Biochemist: A tryptophan juts from a loop at this site on a DUF1566 domain-containing protein from Pseudidiomarina.

The target sequence is: MKTMMGVIGIILCMPTAWASTPQWEPCWYGQELTEQGCQGSIALLSAYDARQVLRANSRWRLPTPKEVDDLIATEGFTALRQHASNTNVSHILTDEFMAHGTEFLTTTVHIESGRTELQPWRKPVLVIWINLDRPE

Our starting minibinder, 69 residues long, is: NKMIRFKLRELQNMIDLLAKRAGEEPVKELREMLKEAREKADAGDDEEAEKLIQKLSAKVMDAAIEAEQ

Predicted starting complex, target first:
Amino acid sequence: MKTMMGVIGIILCMPTAWASTPQWEPCWYGQELTEQGCQGSIALLSAYDARQVLRANSRWRLPTPKEVDDLIATEGFTALRQHASNTNVSHILTDEFMAHGTEFLTTTVHIESGRTELQPWRKPVLVIWINLDRPE
Amino acid sequence: NKMIRFKLRELQNMIDLLAKRAGEEPVKELREMLKEAREKADAGDDEEAEKLIQKLSAKVMDAAIEAEQ
């Protein structure tokens, strides 16, 4: 049965009424969605810089580590992973932060393994937003 | 909920680090939000506690940026 699935992804799949699937942006930050798919250069951001972008754009938020893990497991992530392979970076920024000593760190997720890794908050990584605006 | 308690502890640590850098006035609201999130967690309202934690994390990060400027 091909029902509306609880599959989390970047396509417009309708989850069941009881499950909440975030509305992912279709492309890595820096790219634009066209008729030919995501085009343009990926813009890497640190957590520091990503917060500056978010302060200027209230329609977006960073994903949680779990949301990223769910995204990576979807079939829809294949194209995103292929585009990311053109960068030297394999980690996705999340909304999780912590302090260690005199330094802020952020949790990132590896696009191939799904493993989490702490990165300095100024280290540029891959960014994909969740869109907070409802589709029409 | 052990994950919620862990996140609350990490937020406390981040706020304490900010207070060392910038004083208590810039973190006053953050400490109030942390208290509220703890109260929801204590009441077993895990869903609301998670919402507050997510919002607080973003505000702590914004405050950290302000402190660097």

What surrounds that tryptophan?

Structural biologist: The structures and the effects of each swap are all inferred from computer prediction, not measured. The tryptophan is W121. Nearby, a target helix carries A47, Y48, R51, Q52 and R55, while another stretch runs from acidic D95 and E96 through nonpolar F97, M98 and A99 to F104. These, and anything numbered higher, belong to the target. The binder meets them with its first and third helices.

Biochemist: Does the E10D+I65E candidate bind less or more avidly than the start?

Structural biologist: Less avidly, by prediction. In the first helix, position 10 leaves M98 for A99 and H100. In the third, I65 lies against Y48, R51 and Q52, and glutamate there adds salt bridges to R51 and R55. But the binder shifts, and its M14 loses F97, M98 and A99, which may outweigh those bridges.

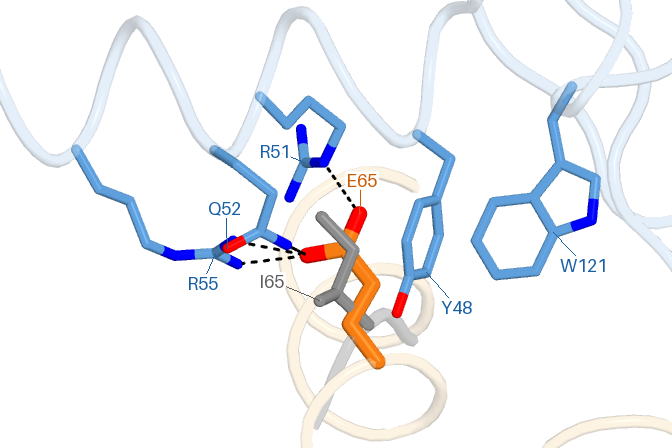
I65E, with the old side chain gray, the new one orange, and target residues Y48, R51, Q52, R55 and W121 blue. Here and below, any dashes link polar atoms that lie close in one sampled model; the text counts only contacts that most of the models share.

Biochemist: If we make R21W+Q54E, do we lose affinity?

Structural biologist: Yes, predicted affinity falls sharply. Binder R21 hydrogen-bonds to the T102 backbone, and binder Q54 to D95. The candidate cannot be placed reliably, so its new contacts are unknown. Glutamate might repel D95, but either swap could be responsible.

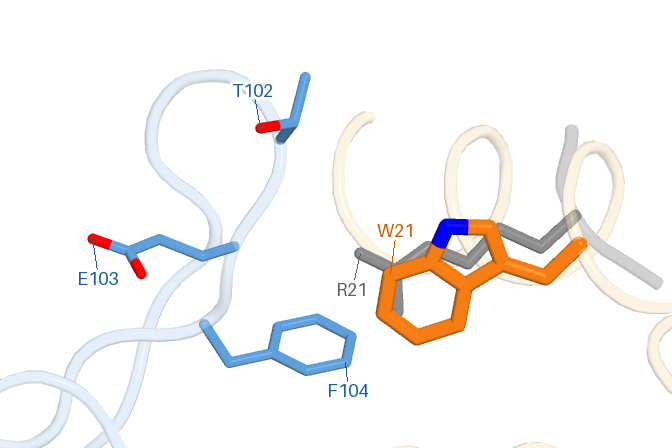
R21W beside target T102, E103 and F104.

Biochemist: Does F6D+L18F+S57N+Q69I cost us anything?

Structural biologist: Yes, modelled binding weakens. All four original residues only graze the target. N57 gains a hydrogen bond to the F97 backbone, but D6 loses touch, while F18 and I69 stay marginal. Elsewhere, binder D62 and E68 lose their salt bridges to R51 and R122, a plausible cost that I cannot assign to one swap.

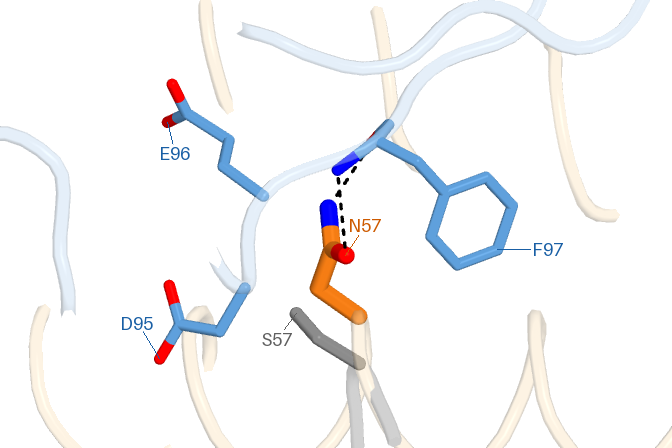
S57N beside target D95, E96 and F97.

Biochemist: Does E10W bind less or more avidly?

Structural biologist: Less avidly, in the model. The large ring extends contact from M98 to A99 and H100, yet binder R21 loses its bond to T102. Accommodating the bulk may disturb contacts farther along the helix.

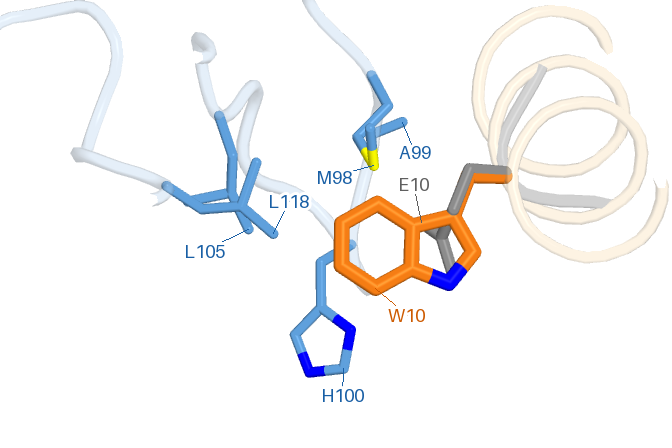
E10W near target M98, A99 and H100, with the old binder laid onto the new pose.

Biochemist: If we make K7R, do we lose affinity?

Structural biologist: No, we are predicted to gain it, and this becomes the baseline for further swaps. The lysine has no lasting contact, whereas arginine rests against E96. Its broad, positive tip probably suits that acidic loop.

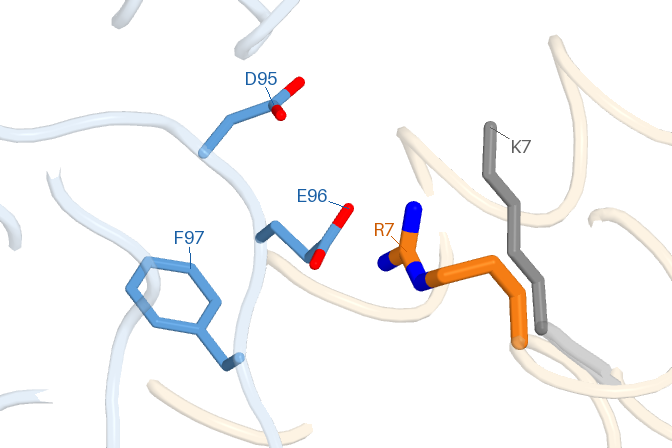
K7R beside target D95, E96 and F97.

Biochemist: Does E10N+N13G+M14V+K59S cost us any binding?

Structural biologist: No, computed binding improves, and all four carry forward. N10 keeps M98 and adds a hydrogen bond to E96. The smaller V14 retains methionine's partners, F97, M98, A99 and F104, while positions 13 and 59 still have little or no contact. Binder F6, L18 and S57 now engage E96, F104 and the D95 backbone, respectively. Smaller side chains may let the helix settle closer, though no swap is isolated.

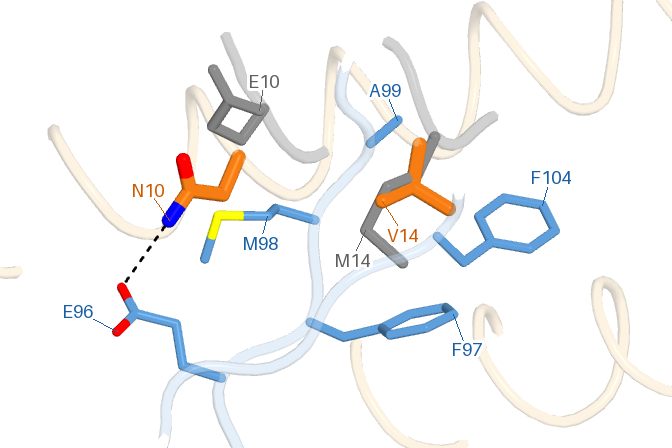
M14V and E10N with target E96, F97, M98, A99 and F104.

Biochemist: Is D62Q+I65K less or more avid than the baseline?

Structural biologist: Less avid, as modelled. Q62 hydrogen-bonds to R51 but gives up aspartate's salt bridges to R51 and R55. K65 bonds to the Y48 backbone, yet brings positive charge near those arginines, which is probably unfavorable.

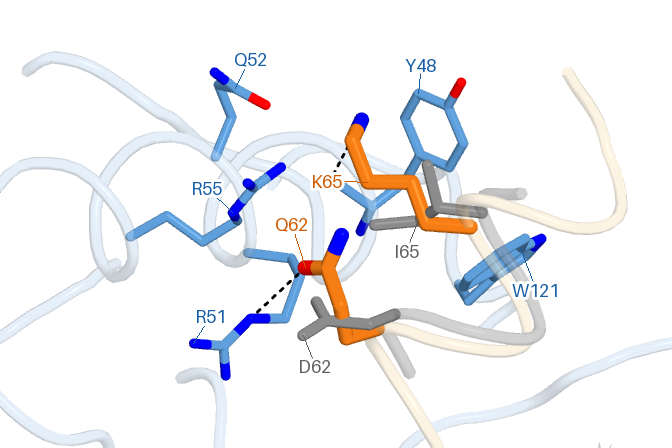
I65K and D62Q with target Y48, R51, Q52, R55 and W121.

Biochemist: Do we lose affinity with L18F alone?

Structural biologist: Yes, the predicted drop is large. Leucine sits against F104, while phenylalanine finds no stable partner, and binder F6 loses E96 too. Both side chains are hydrophobic, so shape seems to matter here.

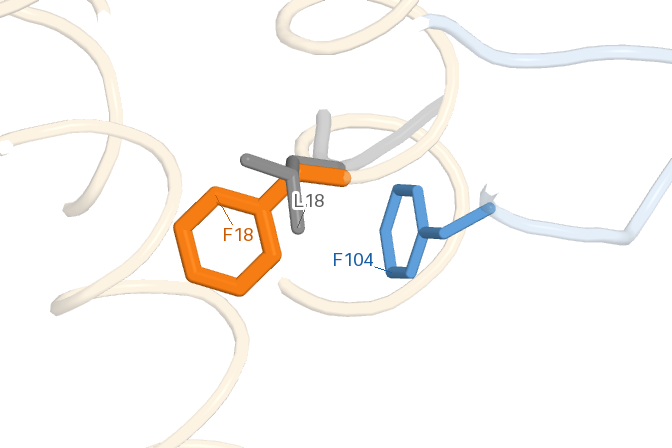
L18F beside target F104.

Biochemist: Does M61H+D62N cost us anything?

Structural biologist: Yes, a great deal of modelled binding. M61 nestles against A47, R51 and F97. Histidine keeps these, adding W121 and a bond to the A47 backbone, but a polar ring may suit that spot poorly. N62 still touches R51 and R55, without the charge needed for salt bridges.

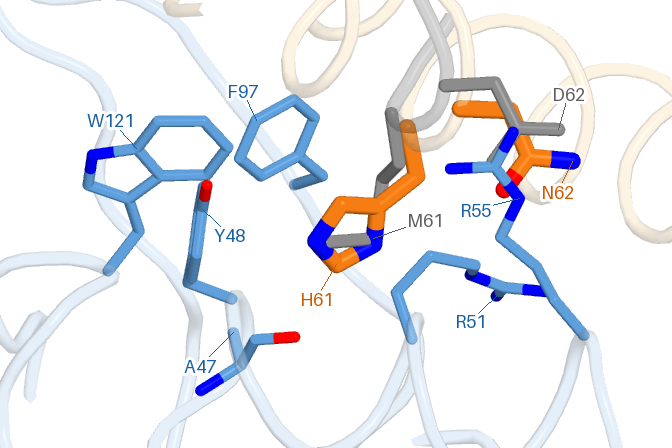
M61H and D62N with target A47, R51, R55, F97 and W121.

Biochemist: Would D62Y+E68H bind less or more avidly?

Structural biologist: Far less avidly, the prediction says. Y62 bonds to the R51 backbone and H68 leans on F104 and W121, but the salt bridges to R51, R55 and R122 all disappear. These rings apparently cannot replace the charge pairing.

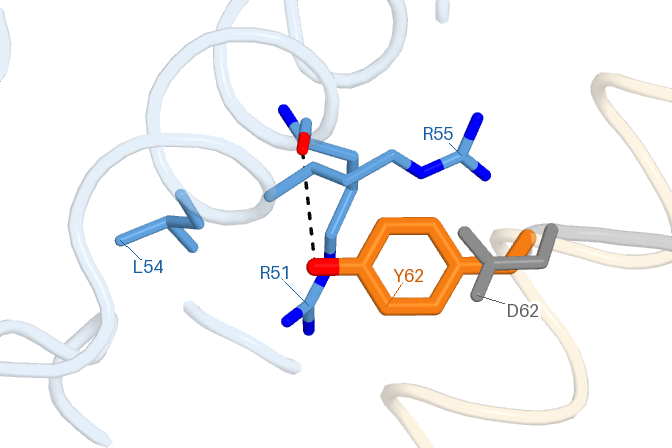
D62Y beside target R51, L54 and R55.

Biochemist: If we make L17F+I65T, does affinity fall?

Structural biologist: Yes, computed affinity falls. F17 keeps leucine's partners, A99, T102 and F104, and T65 trades Q52 for a hydrogen bond to R55. However, binder N10 and R21 lose their hydrogen bonds and L18 loses F104, perhaps because the larger ring displaces the first helix.

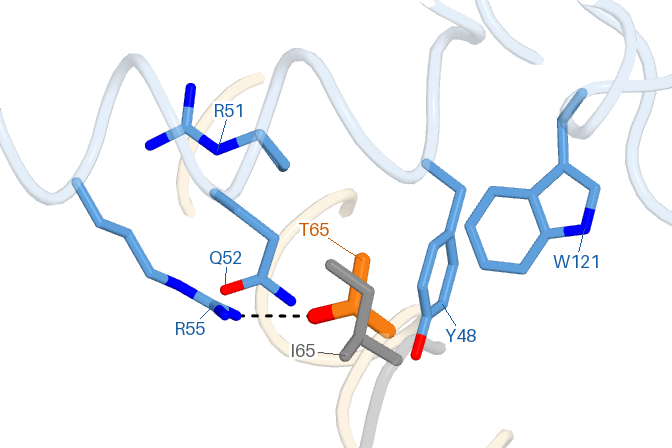
I65T with target Y48, R51, Q52, R55 and W121.

Biochemist: Is there a cost to N10Q+S57R?

Structural biologist: No, predicted binding improves, giving a new baseline. R57 keeps serine's bond to the D95 backbone, adds a salt bridge to its side chain and lies along F97. Q10 touches E96 and M98 without asparagine's hydrogen bond, and binder R7 loses a bridge to D95. R57 looks the likelier contributor, but the swaps come together.

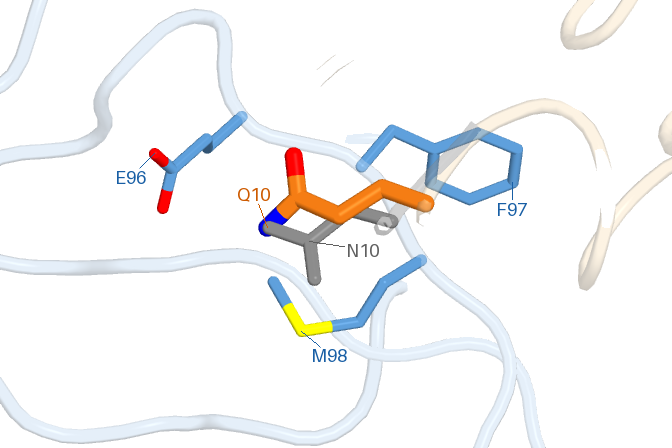
N10Q beside target E96, F97 and M98.

Biochemist: Does V14A+A64G bind less or more avidly?

Structural biologist: About equally, in the model, so the baseline stays. A14 keeps F97, M98 and F104 but loses A99. Alanine at 64 meets F97, F104 and W121, whereas glycine merely brushes W121. New contacts, from binder Q10 bonding to E96 and L17 reaching E103, may compensate.

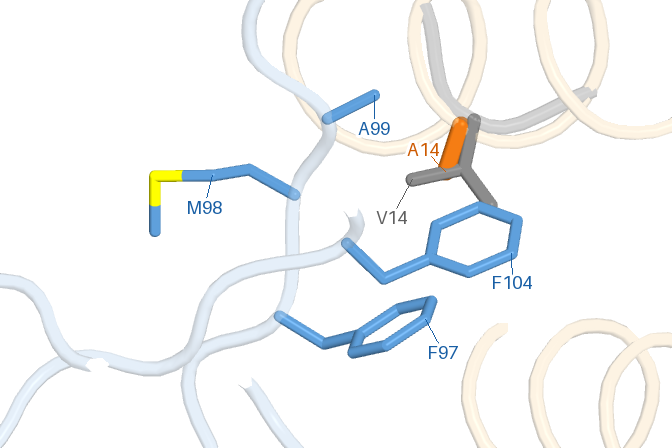
V14A with target F97, M98, A99 and F104.

Biochemist: If we make Q10N+R21M, do we lose affinity?

Structural biologist: No, expected affinity rises, and both swaps are kept. N10 restores the hydrogen bond to E96. M21 gives up arginine's bond to T102 but stays against F104, whose ring may welcome a nonpolar neighbor. Binder F6 regains E96, and E68 reaches F104. I cannot divide the credit.

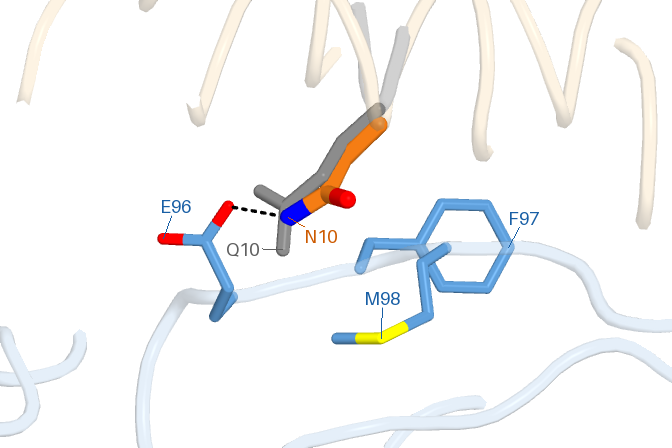
Q10N beside target E96, F97 and M98.

Biochemist: Does F6R+Q12E cost us anything?

Structural biologist: No, modelled binding holds about level, and the baseline is unchanged. R6 turns simple contact with E96 into a salt bridge, but binder R57 loses its D95 bridge and its F97 contact, possibly an even trade. Position 12 has no steady partner either way.

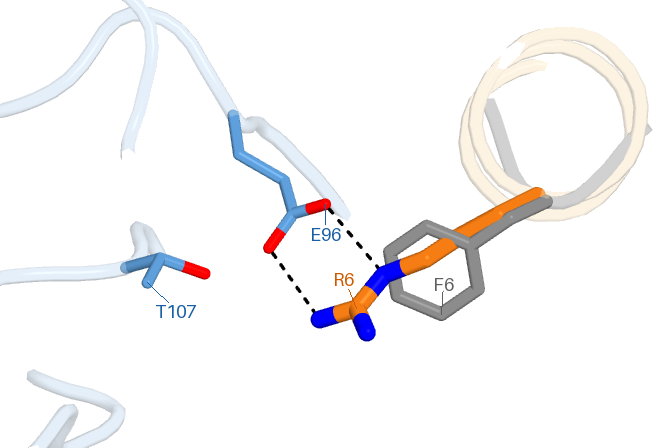
F6R with target E96 and T107.

Biochemist: Is R57E+A64S less or more avid?

Structural biologist: Far less avid, by prediction. E57 leaves D95, plausibly through charge repulsion, and lies against F97 and M98. Polar S64 only skims F104 and W121, where alanine sits snugly. The binder shifts, and its F6 and N10 both lose E96.

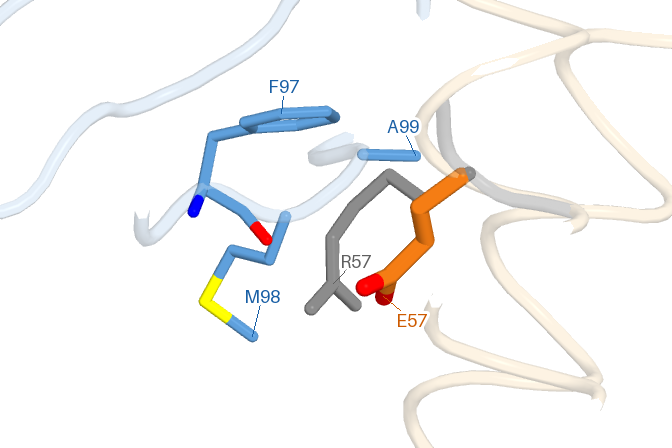
R57E near target F97, M98 and A99, with the old binder laid onto the new pose.

Biochemist: Do we lose affinity with N10G+L17H+R57Y+D62L?

Structural biologist: Yes, predicted affinity falls. G10 loses E96 and M98, and H17 loses T102. Y57 and L62 keep their neighbors but cannot form salt bridges. Binder R7 picks up a bridge to D95, apparently too little to offset these combined losses.

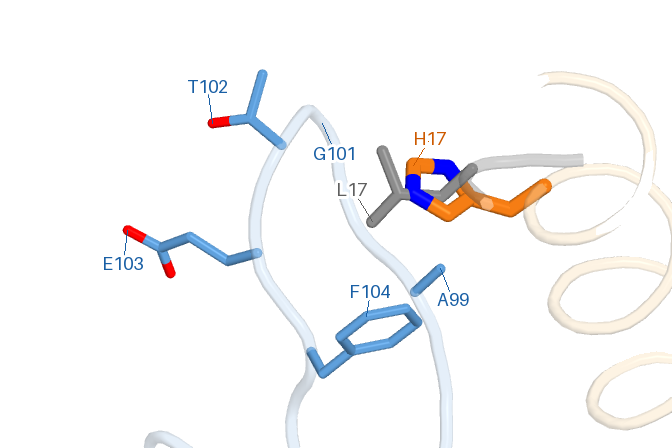
L17H with target A99, G101, T102, E103 and F104.

Biochemist: Does F6R+A58D cost us any binding?

Structural biologist: No, computed binding is about the same, so neither swap is adopted. R6 again bridges to E96, and D58 bridges to R51, which alanine hardly reaches. Binder R57 loses F97 and its bond to the D95 backbone, which may cancel the gains.

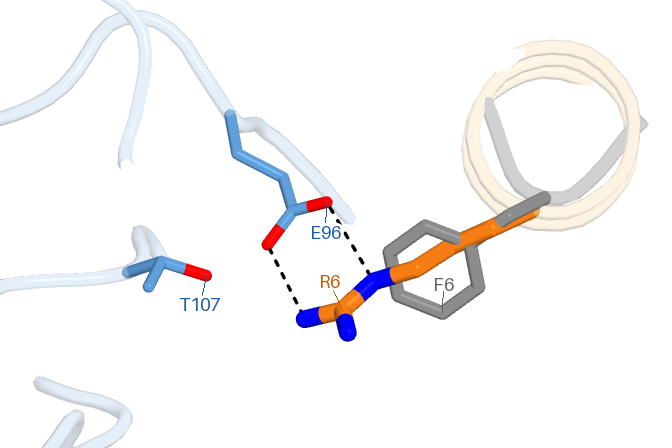
F6R beside target E96 and T107.

Biochemist: Which design comes out best overall?

Structural biologist: The one carrying K7R+E10N+N13G+M14V+R21M+S57R+K59S. It is predicted to bind far better than the start, and its interface is modelled with confidence.

Its sequence is: NKMIRFRLRNLQGVIDLLAKMAGEEPVKELREMLKEAREKADAGDDEEAEKLIQKLRASVMDAAIEAEQ

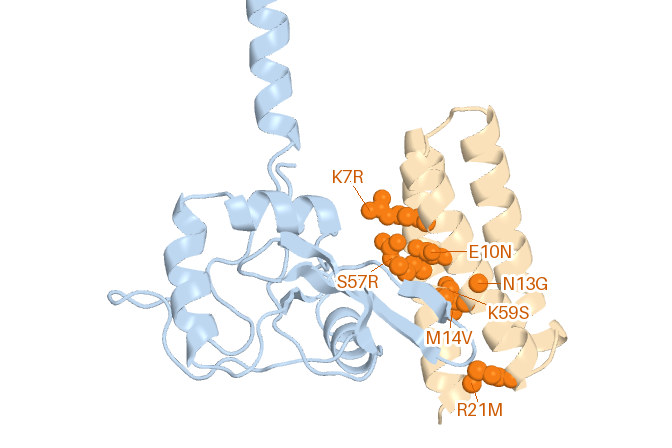
The final complex, with the target pale blue, the binder pale orange and side chains that differ from the start as orange spheres.

Biochemist: So what does this target want from a binder?

Structural biologist: The predictions favor a nonpolar center flanked by complementary charges. On the binder's first helix, V14, L17, L18 and M21 cover the target's F97 to F104 stretch. On the third, V60, M61, A64 and I65 fit around F97, W121 and Y48. The acidic D95 and E96 loop suits arginines at binder positions 7 and 57, with an amide at 10. The target's R51, R55 and R122 suit acids at 62 and 68.

They disfavor tryptophan at 10 and phenylalanine at 18, each seen alone. Less certainly, because the evidence comes from combined swaps, they argue against losing the acid at 62, placing an acid at 57, or making 61, 64 or 65 polar. An added salt bridge seems to bring little when it unsettles contacts already there.